Fitting a nanobody to a charged, helical patch on a phosphohydrolase

A protein surface that mixes charged and greasy side chains poses an awkward problem. Covering the greasy parts is favorable, but any charged group covered along with them loses its water and needs hydrogen bonds or an opposite charge in return. The site here, a mostly helical patch on a phosphohydrolase from Geosporobacter, is such a surface.

The target sequence is: MSIPSRKAALEMLLEAGQRNPGPWVEHSLNVAKAAEAIAKAYTKLDAEKAYILGCLHDIGRREGKTKLRHIIDGYDYLMKKGCTECARICLTHSFLLKDVEEALAENDCTDAETAFIQDFITKINYDDYDHLIQLCDGLALPSSLCIIEKRLVQNAIKKGVNELSVHKWKKELELKTYFEEQIGQSIYRLLPEFADSIYQ

The binder is a nanobody, which starts as: QVQLQESGGGLVQPGGSLRLSCAASGSTSSIYAMGWYRQAPGKQREQVATIGFFGSTDYADSVKGRFTISRDNAKNTVYLQMNSLKPEDTAVYYCNALSVVEGVPPTESWGQGTQVTVSS

Modelled complex:
């Protein structure tokens, strides 16, 4: 199947976490939680699928302490399993502007791998699931969920910025507005963790 | 279509080594992943090792540390280096390829199989 069952996805994530323990596992579960909540409120989307896509989006981190290449490693892992829709999300979730240079992470991919990523994201038309996981990746801390505005400032302080950063932030906020228009309310009302993050 | 041809099987003593090869022909540009499966008499076919286009690998627990899969994308060929062979490794080994084409469900292709026999 192009998407595994929820049970299979959780088993893959747990196995991956045993292989490479780290905060990315809980982060992945938080992305899945946020994506499911938004998809439950936006009936055009399948909430189970949204959960599974979030659960597996960073699965390439199973290969160890890598930077940008976790997206290639996740793609390769899921493609070998025939999980092609999940593999797509591994590549698309990091590139809101369809430009590999928007990432702040060190590029530890080969030139051939980088060219593959750029060609893939250039040719693909992002759908609501691509955009959903892009947004939710920006809402998830390892231990909890966070409002996007606080997350953006924290990332800029921690990682700095590049010439694409403001364009990426604008797109993230546009994605938030887009989904809020579809569901008729603030996404921050969907889970108490968002409001709680203001007081931390 | 994709055609797969295995080679390198045979009879070997316990502790010995063999190297299997599988060459793909036909519509090889669609091949994303290649791998090896095996089937012993009276058992179901099981995955032994797989390798993706970018080199990620998976192994059955029973062969980890003893078997190594590799591929040459330019030659459309996958290899299985089998070291420290045990009688339990006796089986027919099948090459497998997973083909991915945009807009089409992934499809599998299988080789005819090559016999590996490990006996004293």
């Amino acid at each position: 199947m192009s998407i595994p069952s929820r049970k299979a996805a959780l088993e893959m994530l747990l196995e991956a976490g045993q292989r490479n323990p780290g905060p990315w596992v809980e982060h992945s579960l938080n992305v899945a939680k946020a994506a499911e909540a938004i998809a439950k409120a936006y009936t055009k989307l399948d909430a189970e699928k949204a959960y599974i896509l979030g659960c597996l989006h960073d699965i390439g981190r199973r290969e160890g302490k890598t930077k940008l290449r976790h997206i290639i490693d996740g793609y390769d892992y899921l493609m070998k399993k025939g999980c092609t829709e999940c593999a797509r999300i591994c590549l698309t979730h990091s590139f809101l502007l369809k430009d590999v240079e928007e990432a702040l992470a060190e590029n530890d991919c080969t030139d051939a791998e980088t060219a593959f990523i750029q060609d893939f994201i250039t040719k693909i038309n992002y759908d609501d699931y691509d955009h959903l996981i892009q947004l939710c990746d920006g809402l998830a801390l390892p231990s909890s969920l966070c409002i996007i505005e606080k997350r953006l400032v924290q990332n800029a302080i921690k990682k700095g910025v590049n010439e694409l950063s403001v364009h990426k932030w604008k797109k993230e906020l546009e994605l938030k507005t887009y989904f809020e228009e579809q569901i008729g309310q603030s996404i921050y009302r969907l889970l108490p963790e968002f409001a709680d993050s203001i007081y931390q | 279509q994709v055609q797969l041809q295995e080679s390198g099987g045979g009879l070997v003593q316990p502790g010995g080594s063999l190297r299997l090869s599988c060459a793909a022909s036909g519509s090889t540009s669609s091949i994303y992943a290649m791998g090896w499966y095996r089937q012993a008499p009276g058992k179901q076919r099981e995955q032994v090792a797989t390798i993706g286009f970018f080199g990620s690998t998976d192994y059955a627990d029973s062969v980890k540390g003893r078997f190594t899969i590799s591929r040459d994308n330019a030659k459309n060929t996958v290899y299985l280096q089998m070291n420290s062979l045990k009688p339990e490794d006796t089986a027919v080994y099948y090459c497998n390829a997973l083909s991915v084409v945009e807009g089409v469900p992934p499809t599998e292709s299988w080789g005819q199989g090559t016999q590996v026999t490990v006996s004293s």

Residues are numbered sequentially along each chain, with no antibody numbering scheme. All structures and binding effects here come from a computer model, and none is measured. Each mutant is compared with the parent sequence, meaning the best design up to that point.

What does S56T/P106I do? The binder's Ser56, in CDR2, hydrogen bonds to the target's Asp76 and Lys80 through both backbone and side chain, while Pro106 in CDR3 only grazes the target's Gly82 and Thr84. The mutant scores above the starting design and becomes the parent sequence. Thr56 keeps the hydrogen bonds and adds contact with the target's Asp73, and Ile106 settles against Gly82 and Thr84. Both swaps plausibly add packing at no polar cost.

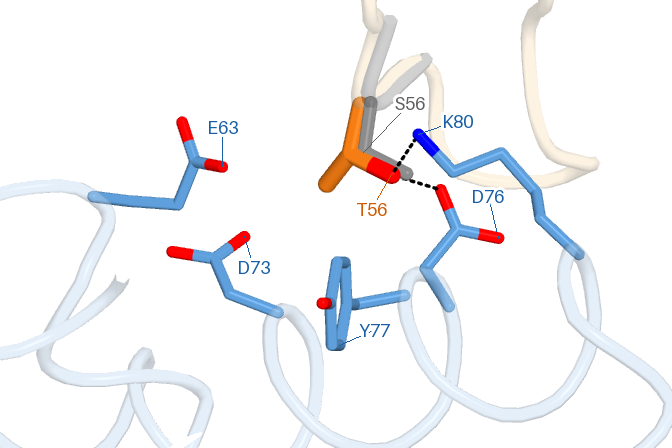
S56T among the target's Asp73, Asp76 and Lys80, with the old side chain in gray, the new one in orange and target residues in blue. Each close-up shows one of several predicted models, with close polar atoms joined by dashes; the text counts only contacts that most of the models share.

How does the binder respond to Y32M/F54N? Tyr32 in CDR1 lies against the target's Tyr75, Asp76 and Met79 and hydrogen bonds to Asp76. Phe54 in CDR2 touches the target's Ile72, Tyr75, Asp76, Glu113 and Phe116, and its backbone also bonds to Asp76. Predicted affinity is far lower, and the model cannot place the binder reliably. A small, polar asparagine probably cannot cover the phenylalanine's patch, though losing Tyr32 may matter too.

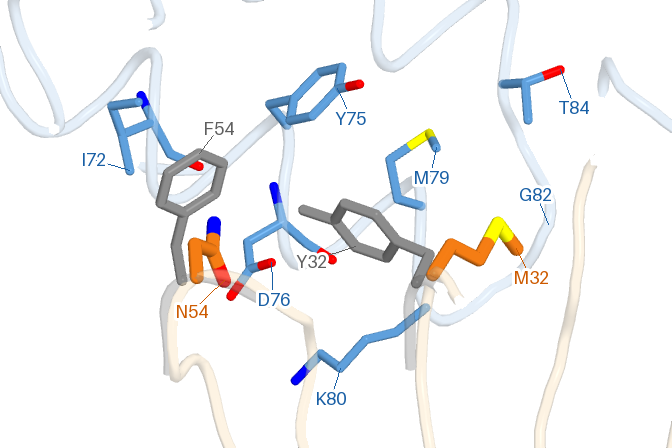
Y32M/F54N overlaid on the parent pose, near the target's Ile72, Tyr75, Asp76 and Met79.

What about T50V/V100K? The binder's Thr50, at the start of CDR2, just brushes the target's Lys80, and Val100 in CDR3 rests on the target's Met79. This mutant is more likely to bind, by the model, and both swaps are carried forward. Val50 now packs against Lys80, perhaps because a methyl suits the lysine's hydrocarbon stem better than a hydroxyl does. Lys100 still meets Met79. The gain comes even though the binder's Tyr32 loses its contacts with Tyr75 and Asp76, hydrogen bond included.

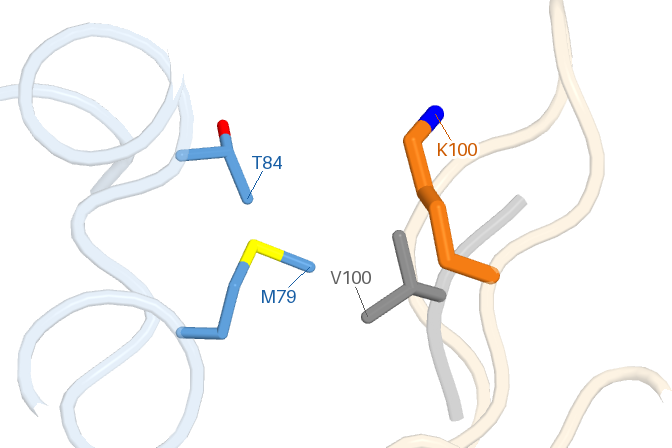
V100K beside the target's Met79 and Thr84.

Where does F53Y/T56Y lead? In CDR2, Phe53 offers a backbone hydrogen bond to the target's Asp76, and Thr56 bonds to Asp76 and Lys80 while now touching Glu63 as well as Asp73. The mutant scores far below the parent sequence, with no dependable pose. Tyr56 is the likelier culprit, since its ring would crowd a snug polar site and hold the hydroxyl much farther out.

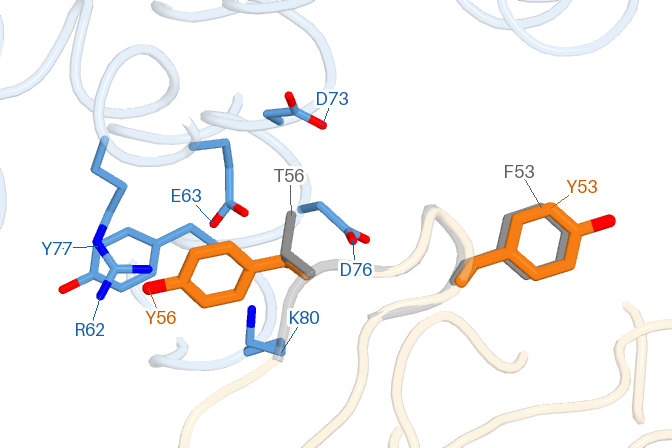
F53Y/T56Y overlaid on the parent pose, with the target's Glu63, Asp73, Asp76 and Lys80.

What comes of Y32K/G52A? The binder's Tyr32 leans on the target's Met79, and Gly52 in CDR2 sits at the edge of contact with Asp76 and Lys80. The model rates binding as much less likely. Lys32 still reaches Met79, Ala52 presses on Asp76 and Lys80, and the binder's Leu98 gains contact with Lys80, but Thr56 loses its backbone bond to that lysine. Even one added methyl may disturb the hydrogen bonds here, although the new charge at 32 could share the blame.

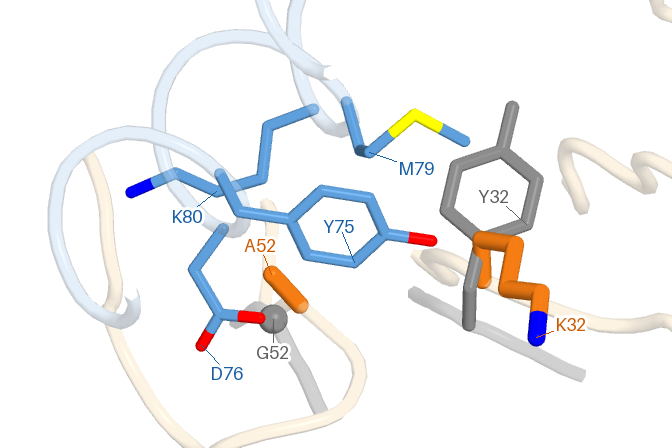
Y32K/G52A next to the target's Asp76, Met79 and Lys80.

How does G52N/T56S fare? The binder's Gly52 skims the target's Asp76 and Lys80, the same pair to which Thr56 hydrogen bonds. Predicted affinity falls sharply, and no convincing complex emerges. Serine at 56 made those bonds in the starting design, so suspicion falls on Asn52, which may lack room.

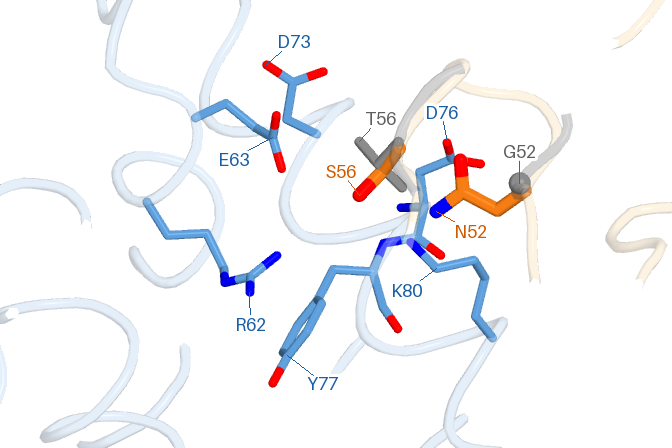
G52N/T56S overlaid on the parent pose, around the target's Asp73, Asp76 and Lys80.

What is the effect of I51P/G55Q? Within CDR2, Ile51 has only a glancing contact with the target's Lys80, and the Gly55 backbone hydrogen bonds to Asp76. This pair scores well below the parent sequence and leaves the pose uncertain. Proline removes a backbone NH, and glutamine is less comfortable than glycine in tight turns, so either could distort the loop.

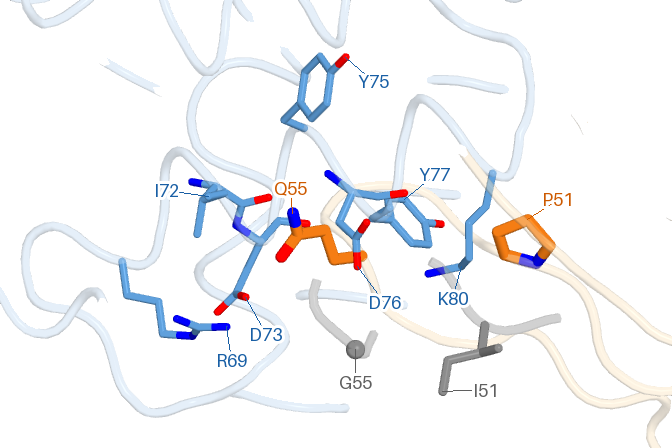
I51P/G55Q overlaid on the parent pose, near the target's Asp73, Asp76 and Lys80.

And F53K/K100N? The binder's Phe53 engages the target's Asp76 through its backbone, and Lys100 lies on Met79. Predicted affinity is essentially unchanged, so the parent sequence stays. Lys53 makes the same backbone bond and Asn100 still touches Met79, which suggests that the ring at 53 contributes little.

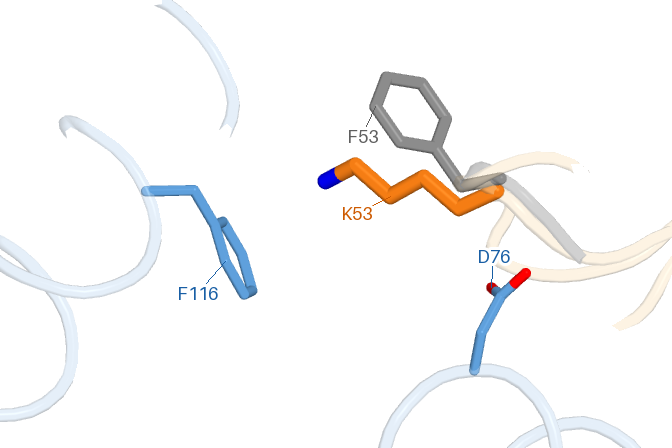
F53K with the target's Asp76 and Phe116.

What happens with F53E/L98G? The binder's Phe53 has that backbone bond to the target's Asp76, while Leu98 in CDR3 lightly touches Met79 and Lys80. Predicted affinity is higher, and this mutant becomes the parent sequence. Glu53 preserves the bond, and Gly98 has no consistent contact with the target. With nothing new formed, the contacts do not explain the gain.

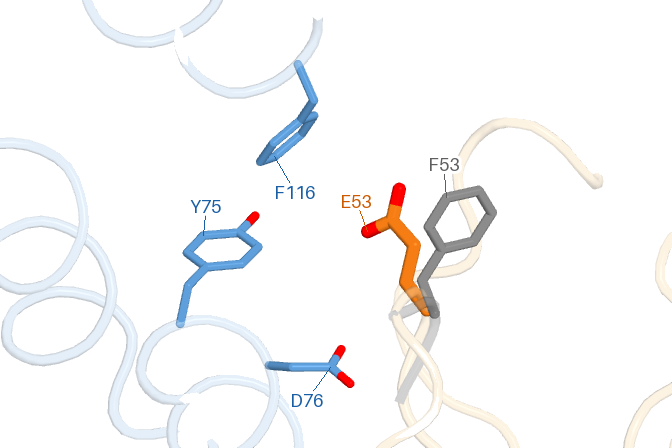
F53E near the target's Tyr75, Asp76 and Phe116.

How does Y32P/I51F compare? The binder's Tyr32 rests against the target's Met79, and Ile51 is only just within reach of Lys80. By the model, this mutant is far less likely to bind, and its placement is unreliable. Proline may reshape CDR1, while a phenylalanine at 51, a position that usually faces into the nanobody, may displace CDR2.

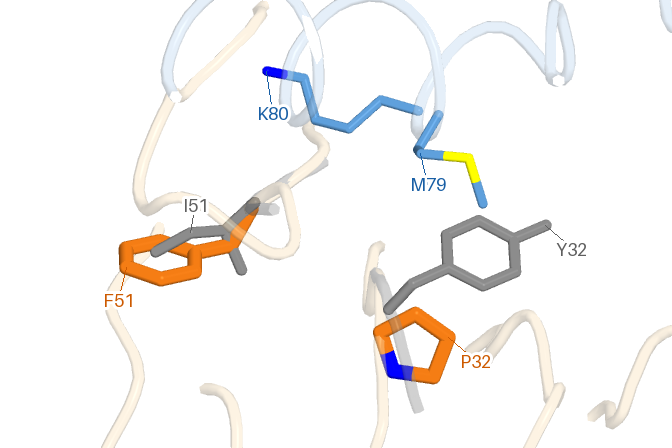
Y32P/I51F overlaid on the parent pose, beside the target's Met79 and Lys80.

What does G55V/K100L change? The binder's Gly55 bonds through its backbone to the target's Asp76, and Lys100 now only brushes Tyr75, Met79 and Phe116. The mutant scores below the parent sequence. Val55 keeps the bond and Leu100 packs on Met79, so the contacts show no obvious loss. Strain from a branched residue in the CDR2 turn is one possible cause.

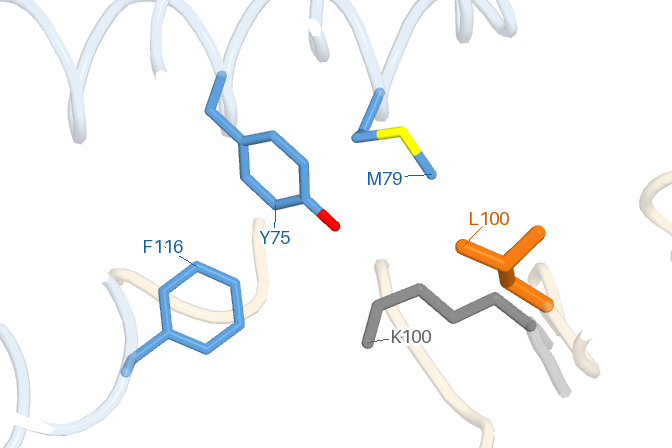
K100L among the target's Tyr75, Met79 and Phe116.

What does the model make of Y32W/I51H? The binder's Tyr32 contacts the target's Met79, and Ile51 grazes Lys80. Predicted affinity is much lower. Trp32 spans both Met79 and Lys80, and His51 stays marginal, so the contacts alone do not account for the drop. A polar ring at 51 might support the loop poorly, or the tryptophan might crowd Lys80.

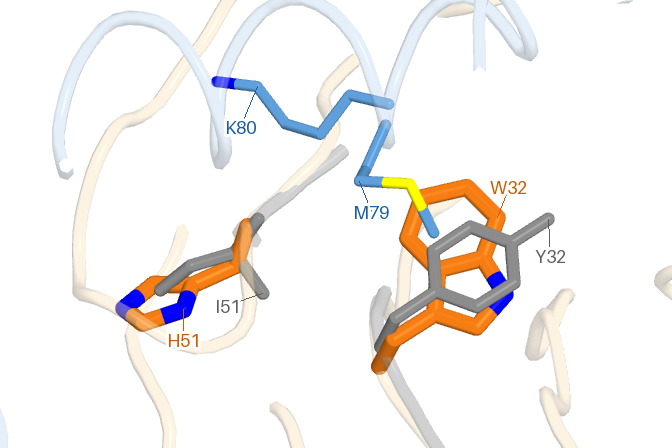
Y32W/I51H with the target's Met79 and Lys80.

How about G55S/I106R? The binder's Gly55 supplies a backbone bond to the target's Asp76, and Ile106 sits against Thr84. The result is a score far below the parent sequence and no trustworthy pose. Serine may disfavor the turn that glycine allows, and arginine puts a long, charged side chain where a compact hydrophobic one packed. Their shares cannot be separated.

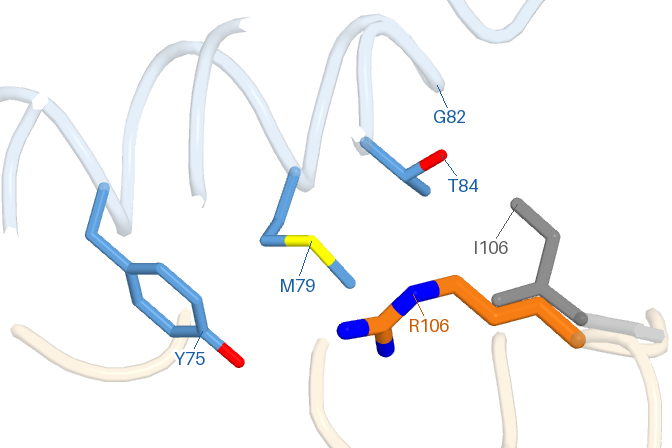
I106R overlaid on the parent pose, near the target's Met79, Gly82 and Thr84.

What follows from T56S/D58E? The binder's Thr56 bonds to the target's Asp76 and Lys80 and touches Glu63 and Asp73. Nearby in CDR2, Asp58 forms salt bridges with the target's Arg62 and Lys80 and lies against Tyr77. Binding becomes much less likely, by the model. Ser56 retains the hydrogen bonds but loses Glu63 and Asp73, while Glu58 keeps Arg62 and Tyr77 but lets go of Lys80. The chemical groups are the same, so size and reach appear to matter.

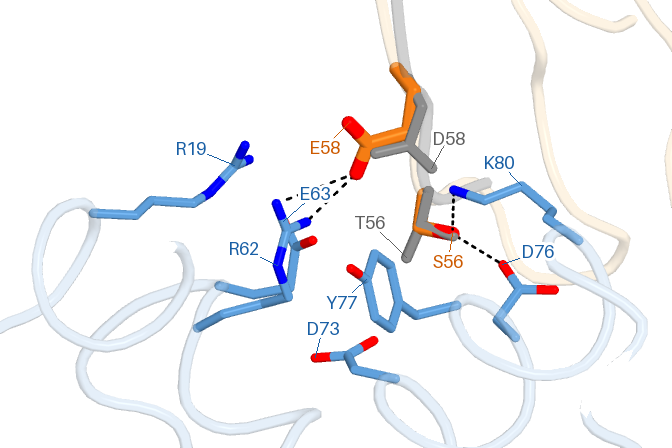
T56S/D58E with the target's Arg62, Glu63, Asp73, Asp76, Tyr77 and Lys80.

Where does Y32W/T56R land? The binder's Tyr32 meets the target's Met79, and Thr56 nestles among Glu63, Asp73, Asp76 and Lys80. It lands far below the parent sequence, and the model settles on no clear pose. Arginine might seem suited to those acids, but it is probably too long to replace threonine's close hydrogen bonds. Trp32, seen in an earlier low-scoring mutant, is also suspect.

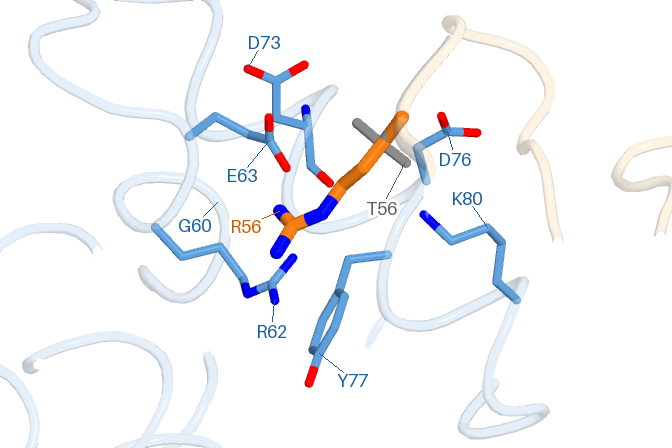
T56R overlaid on the parent pose, among the target's Glu63, Asp73, Asp76 and Lys80.

What is the result of G52D/G55D? The binder's Gly52 lies just off the target's Asp76 and Lys80, and the Gly55 backbone bonds to Asp76. Predicted affinity drops steeply. The binder takes a different pose, in which neither new aspartate keeps a steady hold on the target. Added bulk and repulsion from Asp76 are both reasonable explanations.

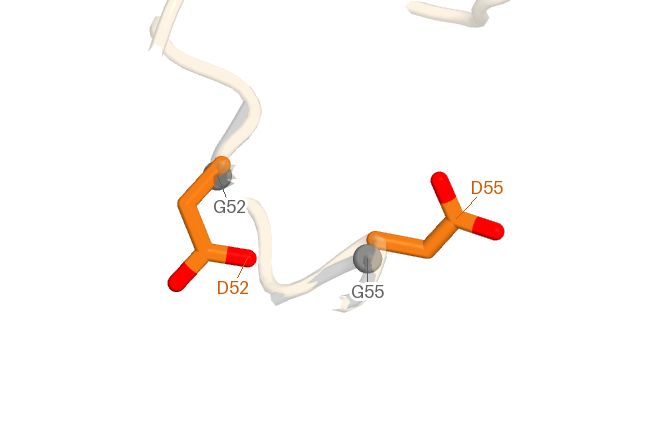
G52D/G55D with the old binder overlaid on the new pose, where no target residue is near enough to draw.

How does V50T/E53R turn out? The binder's Val50 packs against the target's Lys80, and Glu53 has a backbone bond to Asp76. The mutant scores far below the parent sequence. Arg53 keeps the bond and reaches the target's Phe116, but Thr50 makes only faint contact with Lys80, and the binder's Asp58 loses both Arg62 and Tyr77. Weakening that side of the interface probably outweighs the new contact.

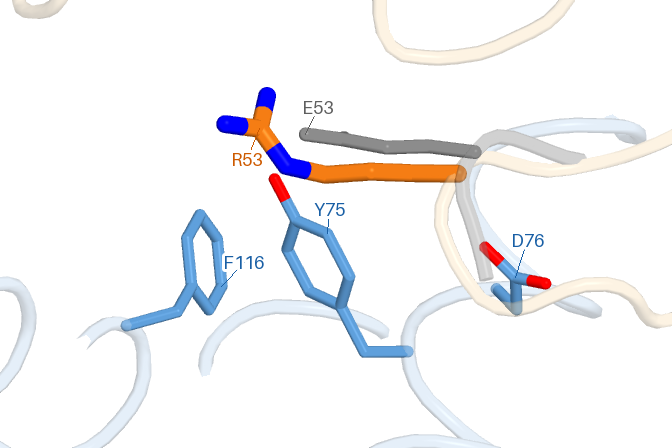
E53R near the target's Tyr75, Asp76 and Phe116.

What does G55Q/D58T bring? The binder's Gly55 hydrogen bonds to the target's Asp76, while Asp58 pairs with Arg62 and Lys80 and touches Tyr77. The model finds this mutant far less likely to bind and cannot position it with confidence. Neutral threonine cannot form salt bridges, and glutamine may again upset the turn.

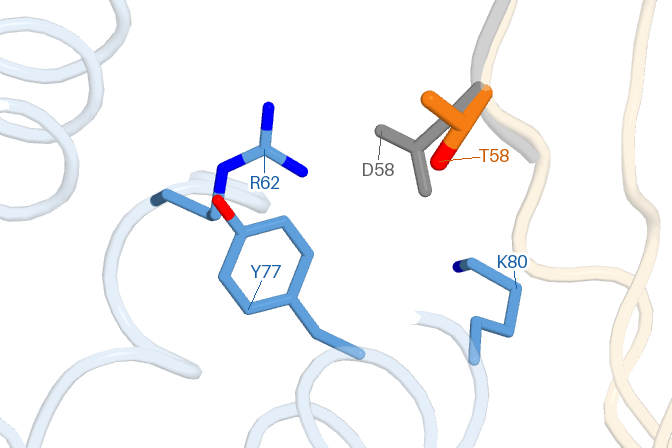
D58T overlaid on the parent pose, facing the target's Arg62, Tyr77 and Lys80.

The best design overall carries T50V/F53E/S56T/L98G/V100K/P106I. It scores far above the starting nanobody, with a confidently predicted interface.

Its sequence is: QVQLQESGGGLVQPGGSLRLSCAASGSTSSIYAMGWYRQAPGKQREQVAVIGEFGTTDYADSVKGRFTISRDNAKNTVYLQMNSLKPEDTAVYYCNAGSKVEGVPITESWGQGTQVTVSS

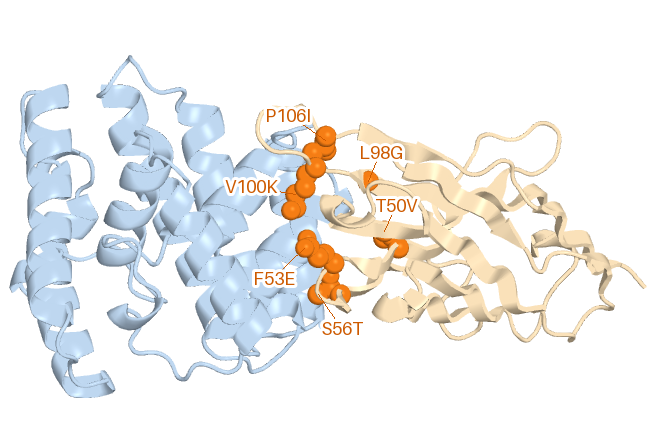
The whole final complex, with the target in pale blue, the binder in pale orange and side chains that differ from the start as orange spheres.

Because the swaps come in pairs, the lessons about single positions are inferences. The predictions favor a binder whose CDR2 grips the target's Asp76 and Lys80. Backbone groups from binder positions 53 through 56 bond to Asp76, and a small hydroxyl side chain at 56, preferably threonine, bonds to both. A short acid, Asp58, bridges the target's Arg62 and Lys80.

Around this polar center, the model favors hydrophobic packing: Phe54 on the target's Ile72, Tyr75 and Phe116, Val50 and Ala33 on Lys80, Tyr32 on Met79, and Ile106 on Thr84. Binder positions 53 and 100 accept some variety, and 98 can do without a side chain.

The predictions argue against replacing the binder's Gly52, Gly55, Ile51 or Tyr32, putting bulk at 56, or lengthening or neutralizing Asp58, since every mutant that does so scores lower. On this target, an extra contact does not appear to be worth disturbing the fit around Asp76 and Lys80.